# Designing an antibody against a molybdopterin synthase sulfur carrier subunit

The target is the molybdopterin synthase sulfur carrier subunit from a Euryarchaeota archaeon.

Target sequence: MAHVKVLLFGPLAEAYGNSESIQEIEEGFNANQLLTKMGLSEWKKKGLRCAINQNFSNFDELLKEGDEVVFLTPVSGG

Starting antibody Fv, numbered sequentially along each chain: VH: EVQLVQSGAEVKKPGASVKVSCKASGYTSTMYYAYWVRQAPGQGLEWIGEIDSEDGSTNFNEKFKSRATLTVDTSTSTAYLELSSLRSEDTAVYYCARGLWFAYWGQGTLVTVSS VL: DIQMTQSPSSLSASVGDRVTITCKASQNVYKLLAWFQQKPGKAPKGLIYSADKLQSGVPSRFSGSGSGTDFTLTISSLQPEDFATYYCQQDYSIPYTFGQGTKVEIK

Predicted structure:
């Protein structure tokens, strides 16, 4: 098991109810699996981006203990 | 090291347009968003808008939406802000910023609008 | 638009002082609040993201706190290079708005 910090931008924070959380994941999880675990997989249809440790990454990137994962959506109201 | 280098100062007459460039270098991953912020003399910071360099989508502060155009040339890693129908109140330093949380800033471009 | 109100607008302080600046959002922004430092003639520099997370390379004397609508930037022991103007910014909802700034001056 690994622990990652997840940061969510605007609409995602509202949908999830918090802009940050600690998520416990199985070893070898990628960002797609993390997004599904958090109940946010429907947001991928809206041009979602992810970043790992301050670097934008694709959703197939593997996560490891202590990673900071950011999910961003195109900002609502645009 | 990420560097953002902007084009030089401009002097314009009311009604004209200006195009400011912002060239990025030194990055190792896709930065996606280019942000534009301005600061009138002696004033605070005002967000103009943003462009996603991967798909060209934009979001604007409604204040600027009718007069601002954002573009990106990925072959040169350069973002552009064009502001049309300039007025004296558009006199400001225009900044580009990139990266998560506005991590990287250009040096600023002074645009002066005077008759 | 979400209005960001900083307090105070300016303050005078001595090297070694503890400085506290507050920022109030007109509505809930969760922890989507950043702090920037700006010196005359220079671009802003990021200090804090997500209300309380230190940007890379920023000295540990800087810290942030808060969530929702009330936020604080603290400089635990003011240094000569910290005399500058400080801005908060919400990055929850466009347009991303900044506070009016707080100028920290030498006493």
């Amino acid at each position: 098991m690994a622990h990652v910090k997840v940061l969510l931008f605007g609409p995602l924070a509202e949908a999830y109810g918090n802009s940050e959380s600690i998520q416990e994941i199985e070893e070898g999880f990628n960002a797609n699996q993390l997004l599904t675990k958090m109940g946010l997989s429907e947001w991928k249809k809206k041009g979602l981006r992810c970043a790992i440790n301050q670097n934008f990454s694709n959703f197939d990137e593997l996560l490891k203990e202590g990673d900071e994962v950011v999910f961003l959506t195109p900002v609502s109201g645009g | 090291e990420v560097q953002l280098v902007q084009s030089g100062a401009e002097v314009k007459k009311p009604g004209a347009s200006v195009k400011v460039s912002c060239k990025a270098s030194g990055y190792t991953s896709t930065m996606y968003y280019a942000y534009w912020v301005r600061q009138a003399p002696g004033q605070g910071l005002e967000w103009i808008g943003e462009i996603d360099s991967e798909d060209g989508s934009t979001n604007f502060n409604e204040k600027f939406k009718s007069r601002a155009t954002l573009t990106v040339d990925t072959s040169t890693s350069t973002a552009y802000l064009e502001l049309s129908s300039l007025r004296s109140e558009d006199t400001a330093v225009y900044y580009c910023a990139r990266g998560l949380w506005f991590a990287y800033w250009g040096q600023g471009t002074l645009v002066t609008v005077s008759s | 638009d979400i209005q960001m109100t900083q307090s105070p607008s300016s303050l005078s302080a001595s090297v070694g002082d503890r400085v506290t600046i507050t920022c109030k959002a007109s509505q809930n922004v969760y922890k989507l609040l950043a702090w920037f430092q700006q010196k005359p003639g220079k671009a802003p520099k990021g200090l804090i993201y997500s209300a309380d997370k230190l940007q890379s390379g920023v000295p540990s004397r800087f810290s942030g706190s808060g969530s929702g609508t009330d936020f604080t930037l603290t400089i635990s022991s003011l240094q000569p290079e910290d005399f500058a103007t400080y801005y908060c910014q919400q990055d929850y909802s466009i347009p991303y708005t900044f506070g009016q700034g707080t100028k920290v001056e030498i006493k």

All structures and binding effects here are computed rather than measured, so they may be mistaken.

## 1. Heavy-chain L100A

Q: What happens when L100A shortens a leucine in CDR-H3, the third heavy-chain binding loop?

A: Predicted affinity falls sharply. In the starting design, which is the parent here, L100 rests against target A51, Q54, F56, V70 and L72, a mostly hydrophobic patch. With alanine, the model cannot place the antibody reliably. This suggests that the starting arrangement depends on the leucine's reach, which a single methyl group cannot match. The parent is kept.

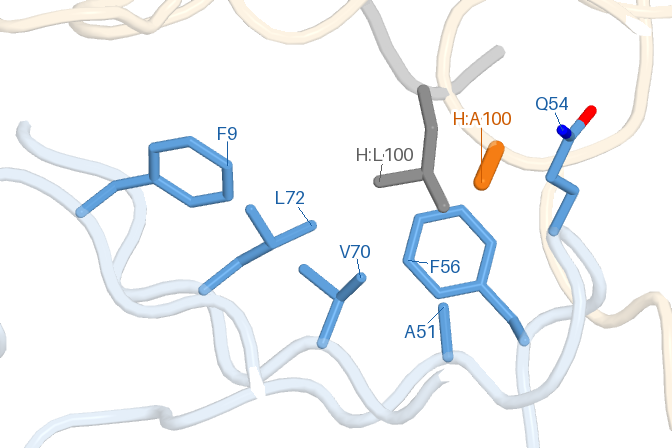
Heavy-chain L100A, with the old side chain in gray, the new one in orange, and target F9, A51, Q54, F56, V70 and L72 in blue. Only one of the repeated predictions is pictured each time, with dashes for its possible hydrogen bonds; the text goes by what most predictions agree on, which may be fewer bonds.

## 2. Heavy-chain D52K

Q: How does the antibody respond to D52K, a charge reversal in CDR-H2?

A: It is predicted to bind much better. Heavy-chain D52 forms a salt bridge with target R49, whereas the lysine has no lasting contact with the target, and the antibody shifts position. Heavy-chain D55 also loses its salt bridge to R49, and heavy-chain Y32 leaves R49 and F56. In exchange, heavy-chain M31 settles against target F56 and S57, and heavy-chain Y33 hydrogen-bonds to R49.

The benefit probably comes from the new pose, since the lysine grips nothing itself. A salt bridge can evidently be worth giving up. This design becomes the parent.

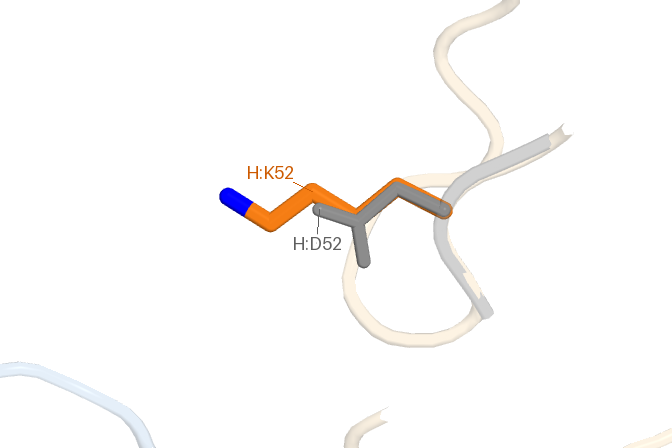
Heavy-chain D52K, with the old antibody laid onto the new pose and no target residue near enough to be drawn.

## 3. Heavy-chain G99V

Q: What does G99V do by giving this CDR-H3 position a branched side chain?

A: The result is a large predicted loss. The glycine only grazes target F56, and the valine makes similarly faint contact with Q54 and F56. Meanwhile, light-chain L32 loses its packing against target G10. Glycine permits backbone angles that valine resists, so the substitution may strain the loop while adding little useful surface. The parent stays.

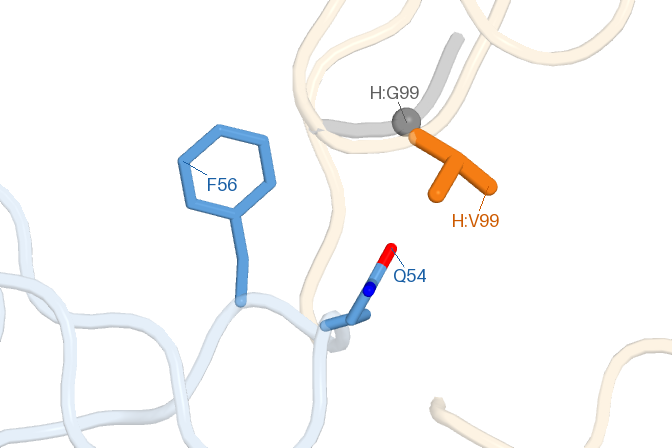
Heavy-chain G99V beside target Q54 and F56.

## 4. Heavy-chain L100P

Q: How does L100P fare, placing a proline in CDR-H3?

A: It is expected to reduce affinity greatly. The parent's leucine lies against target A51, Q54, F56 and V70, but the proline design has no dependable pose. Proline restricts the backbone and lacks the amide hydrogen needed to donate a hydrogen bond. Either property could be disruptive this close to the target. The leucine is retained.

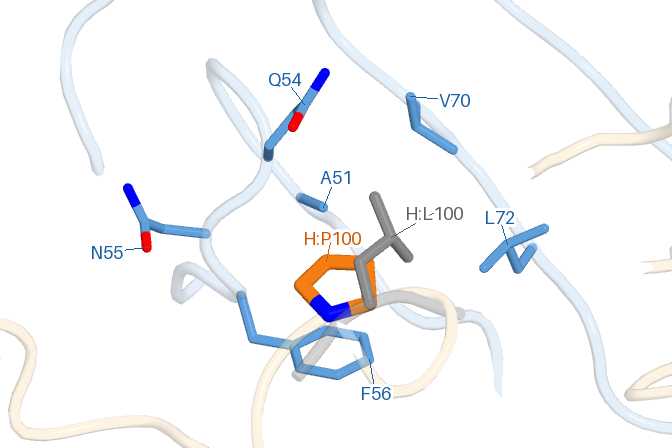
Heavy-chain L100P with target A51, Q54, N55, F56, V70 and L72.

## 5. Light-chain Y92F

Q: What follows when Y92F removes a hydroxyl group from CDR-L3?

A: This design is predicted to bind worse. Both tyrosine and phenylalanine pack against target P11 and V75, and both make a backbone-to-backbone hydrogen bond with V75. The contacts therefore leave the difference unexplained, and the parent keeps its tyrosine.

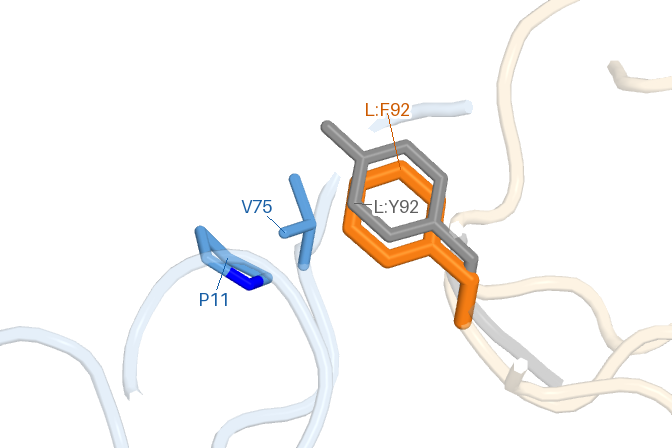
Light-chain Y92F next to target P11 and V75.

## 6. Heavy-chain L100A

Q: What does L100A do in CDR-H3 when the parent carries heavy-chain D52K?

A: This time, predicted affinity rises. The alanine gives up the leucine's contacts with target A51 and V70, but stays against Q54 and F56 and adds a backbone-to-backbone hydrogen bond with Q54. Heavy-chain Y35 now meets target F56, W101 meets Q54, and Y104 hydrogen-bonds to N55. Some packing is lost: heavy-chain W101 leaves target L72, light-chain L32 leaves G10, and light-chain Y92 leaves P11.

In the shifted pose, a smaller side chain seems to let the loop approach the target's backbone, something proline may be too constrained to exploit. Comparison with design 1 shows that a substitution's effect can reverse with its background. This design is the new parent.

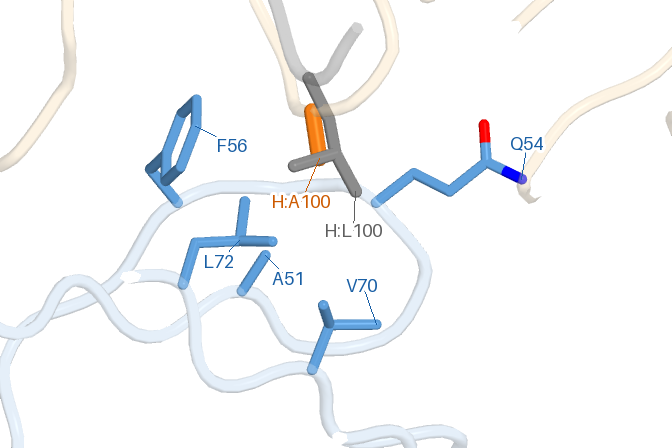
Heavy-chain L100A among target A51, Q54, F56, V70 and L72.

## 7. Light-chain K31Y

Q: What is the effect of K31Y, which puts an aromatic ring in CDR-L1?

A: Predicted affinity drops steeply. The lysine packs against target F9, as its long hydrocarbon stem allows. Tyrosine might seem a natural partner for phenylalanine, yet no reliable complex emerges. The ring may fit less well than a slender, flexible chain, or the charge may matter. The substitution is discarded.

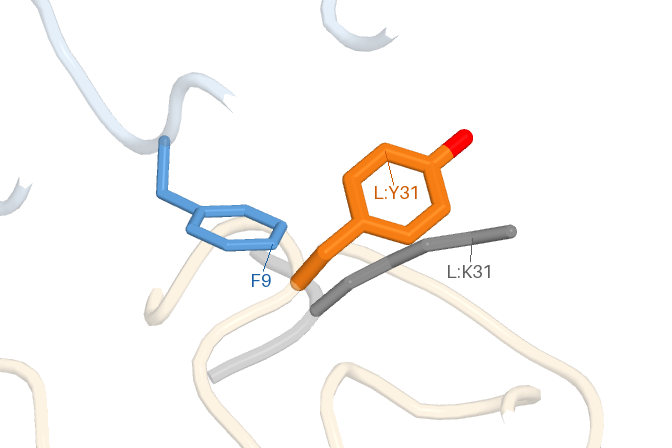
Light-chain K31Y near target F9.

## 8. Heavy-chain Y35I with light-chain L32M and Y49I

Q: How do heavy-chain Y35I in CDR-H1, light-chain L32M in CDR-L1 and light-chain Y49I in the framework act together?

A: They bring a large predicted loss. In the parent, heavy-chain Y35 touches target F56, light-chain L32 touches F9, and light-chain Y49 both packs against E68 and hydrogen-bonds to it. After the substitutions, the antibody's placement is uncertain. Two aromatic rings are gone, and isoleucine cannot supply the hydrogen bond, but the blame cannot be assigned to any one change. None is carried forward.

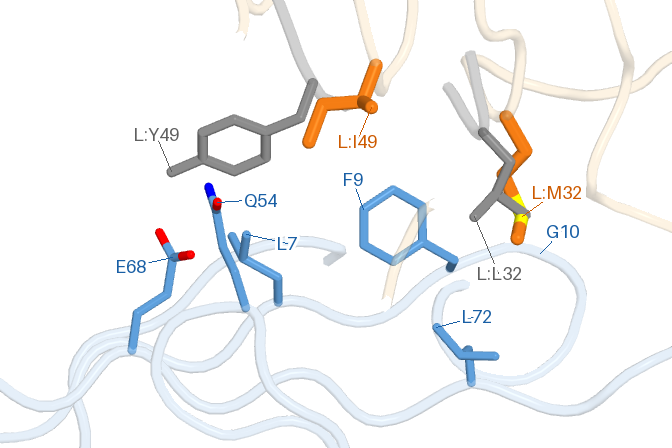
Light-chain L32M and Y49I with target L7, F9, G10, Q54, E68 and L72.

## 9. Heavy-chain M31F

Q: What happens when M31F exchanges a flexible CDR-H1 side chain for a rigid ring?

A: The antibody is predicted to bind far worse. The methionine lies along target F56, S57 and N58, while the phenylalanine holds no consistent contact. Heavy-chain W101 gains packing on target V70, apparently too little to compensate. Losing the contact with F56 to N58 is the likely cost, though it is unclear why this ring fails to settle there. The parent is unchanged.

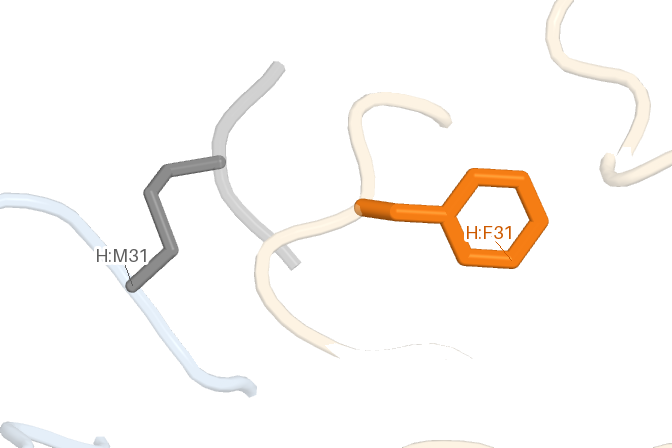
Heavy-chain M31F, with the old antibody superposed on the new pose and no target residue close enough to show.

## 10. Heavy-chain M31S

Q: What does M31S do by making the same position small and polar?

A: It is expected to reduce affinity. Serine keeps the methionine's contacts with target S57 and N58 but not the one with F56. It is probably too short to cover that ring, which suggests that reaching F56 is part of this position's value. The parent keeps its methionine.

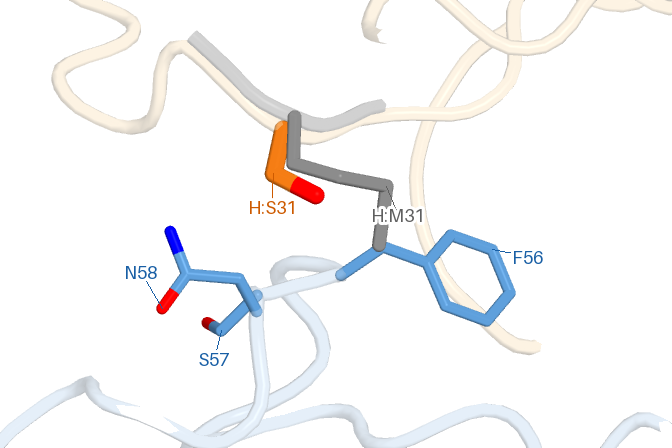
Heavy-chain M31S alongside target F56, S57 and N58.

## 11. Heavy-chain M31Y with light-chain D91L and Y96F

Q: What comes of combining heavy-chain M31Y in CDR-H1 with light-chain D91L and Y96F in CDR-L3?

A: The combination gives a predicted gain. Heavy-chain Y31 preserves the contacts with target F56, S57 and N58. Light-chain F96 packs against target P74, where the tyrosine only brushed P74 and R49. Light-chain position 91 has no stable target contact as either aspartate or leucine, and heavy-chain Y104 loses its packing on target N55.

A nonpolar ring suits a proline surface, and removing the charge at light-chain 91 could help indirectly, but no substitution can be credited alone. The contrast with heavy-chain M31F might reflect tyrosine's hydroxyl or the accompanying changes. All three enter the new parent.

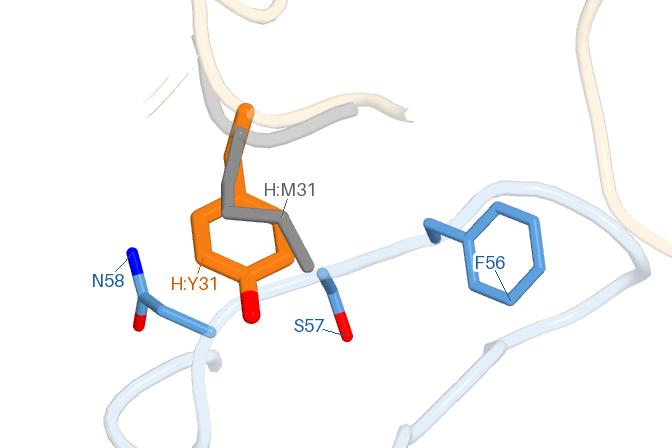
Heavy-chain M31Y with target F56, S57 and N58.

## 12. Heavy-chain Y31K and Y32N with light-chain I94H

Q: How does the design respond to heavy-chain Y31K and Y32N in CDR-H1, together with light-chain I94H in CDR-L3?

A: Predicted affinity falls a long way. Heavy-chain K31 touches target S57 and N58 but loses F56, as serine did. Heavy-chain position 32 makes only glancing contact with F56 before and after. Light-chain H94 still packs on target P74 but lacks the isoleucine's backbone hydrogen bond with V75. Both lost contacts plausibly contribute, in unknown shares. The parent stands.

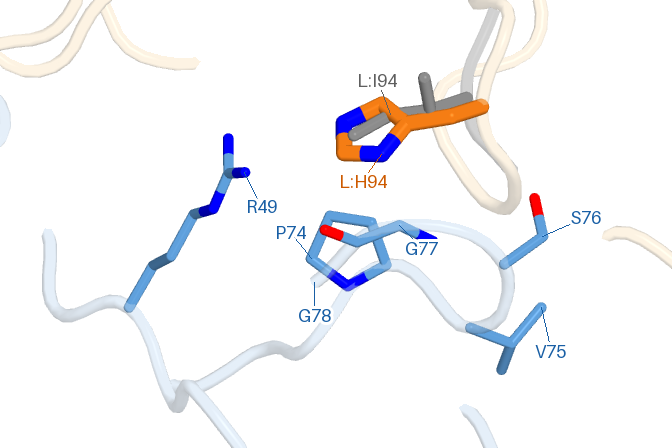
Light-chain I94H with target R49, P74, V75, S76, G77 and G78.

## 13. Heavy-chain N59D with light-chain Y49L and Y92R

Q: What results from heavy-chain N59D in CDR-H2, light-chain Y49L in the framework and light-chain Y92R in CDR-L3?

A: Together they are expected to reduce affinity substantially. Light-chain L49 stays against target Q54 but loses the tyrosine's packing and hydrogen bond with E68. Light-chain R92 keeps the backbone bond to target V75 without packing against it. Heavy-chain N59 skims target R49 and S76, and the aspartate skims only S76.

Target Q54 also loses its contact with heavy-chain W101 and its hydrogen bond with light-chain Q55. Light-chain S93 gains packing on target V75 and light-chain I94 gains a backbone bond to G77, but these appear not to offset the losses around Q54 and E68. The individual effects are unresolved, and the parent is kept.

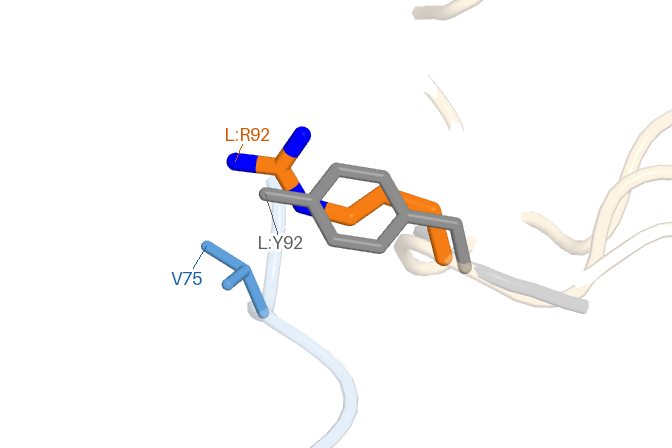
Light-chain Y92R beside target V75.

## 14. Heavy-chain Y33R

Q: What does Y33R do by adding a positive charge to CDR-H1?

A: The outcome is a predicted loss. Both residues pack against target R49 and F56, but the tyrosine's hydrogen bond to R49 gives way to two positive charges in close proximity. The salt bridge from heavy-chain E50 to R49 disappears, as do heavy-chain A100's packing on Q54 and heavy-chain Y104's hydrogen bond to N55. Repulsion probably unsettles these neighboring contacts. The tyrosine stays.

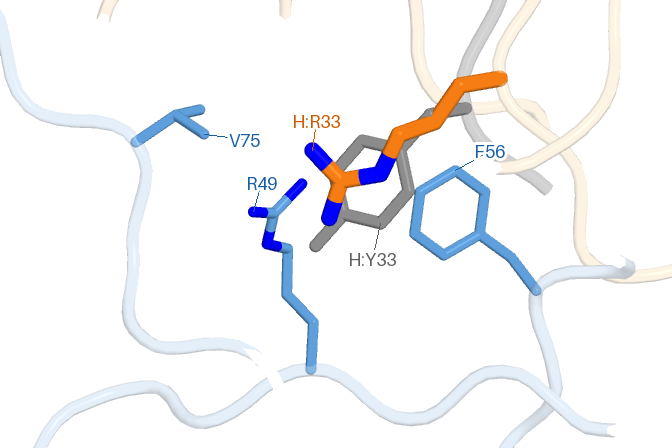
Heavy-chain Y33R with target R49, F56 and V75.

## 15. Heavy-chain E50N

Q: What happens when E50N makes an acidic CDR-H2 residue shorter and neutral?

A: The design is predicted to bind much worse. The glutamate forms a salt bridge with target R49, while the asparagine merely grazes G78. Heavy-chain Y33 loses its hydrogen bond to R49, and light-chain Y92 and I94 both lose their backbone bonds to target V75. Unlike the bridge given up in design 2, this one seems to hold a wider network in place. The parent is retained.

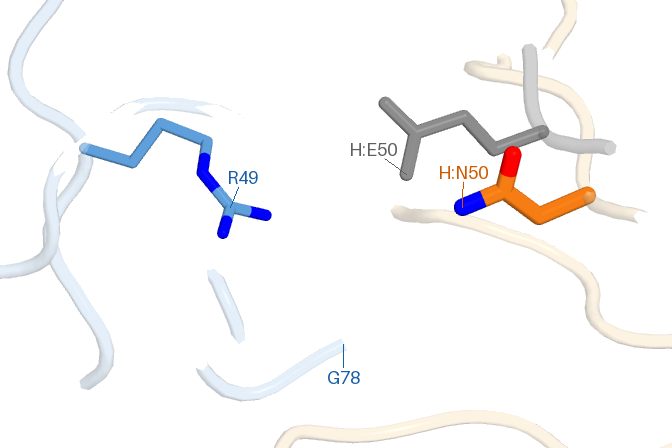
Heavy-chain E50N near target R49 and G78.

## What the predictions favor

The best overall is design 11, which carries heavy-chain M31Y, D52K and L100A with light-chain D91L and Y96F. Its interface is modelled with confidence, and it is predicted to bind far better than the starting antibody.

Final sequence: VH: EVQLVQSGAEVKKPGASVKVSCKASGYTSTYYYAYWVRQAPGQGLEWIGEIKSEDGSTNFNEKFKSRATLTVDTSTSTAYLELSSLRSEDTAVYYCARGAWFAYWGQGTLVTVSS VL: DIQMTQSPSSLSASVGDRVTITCKASQNVYKLLAWFQQKPGKAPKGLIYSADKLQSGVPSRFSGSGSGTDFTLTISSLQPEDFATYYCQQLYSIPFTFGQGTKVEIK

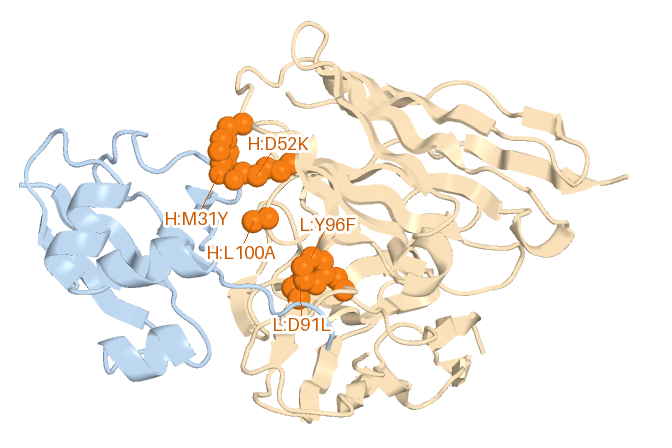
The whole final complex, with the target in pale blue, the antibody in pale orange, and side chains that differ from the start as orange spheres.

Around target R49, the predictions favor an acid at heavy-chain 50 and a hydrogen-bonding tyrosine at heavy-chain 33, with lysine preferred to aspartate at heavy-chain 52, apparently for the pose it allows. Target F56 is best covered by heavy-chain Y33, Y35 and a residue at 31 that stays in contact, such as methionine or, in the final combination, tyrosine. In this pose, CDR-H3 does best with glycine at 99 and a small alanine at 100 bonding to the backbone of target Q54, while W101 packs on target F9 and Q54.

On the light chain, the favored design sets K31 and L32 against target F9 and bonds Y49 to E68. Its Y92, I94 and F96 hold target P74 and V75 through nonpolar packing and backbone hydrogen bonds. Support for L32, Y49, I94 and F96 comes from contacts and combined substitutions, so it is less direct.

The predictions discourage a positive charge at heavy-chain 33, neutralizing heavy-chain E50, valine or proline at heavy-chain 99 and 100 respectively, phenylalanine or serine at heavy-chain 31, tyrosine at light-chain 31 and removing the hydroxyl of light-chain Y92. Any of these preferences deserves a fresh test when the pose changes.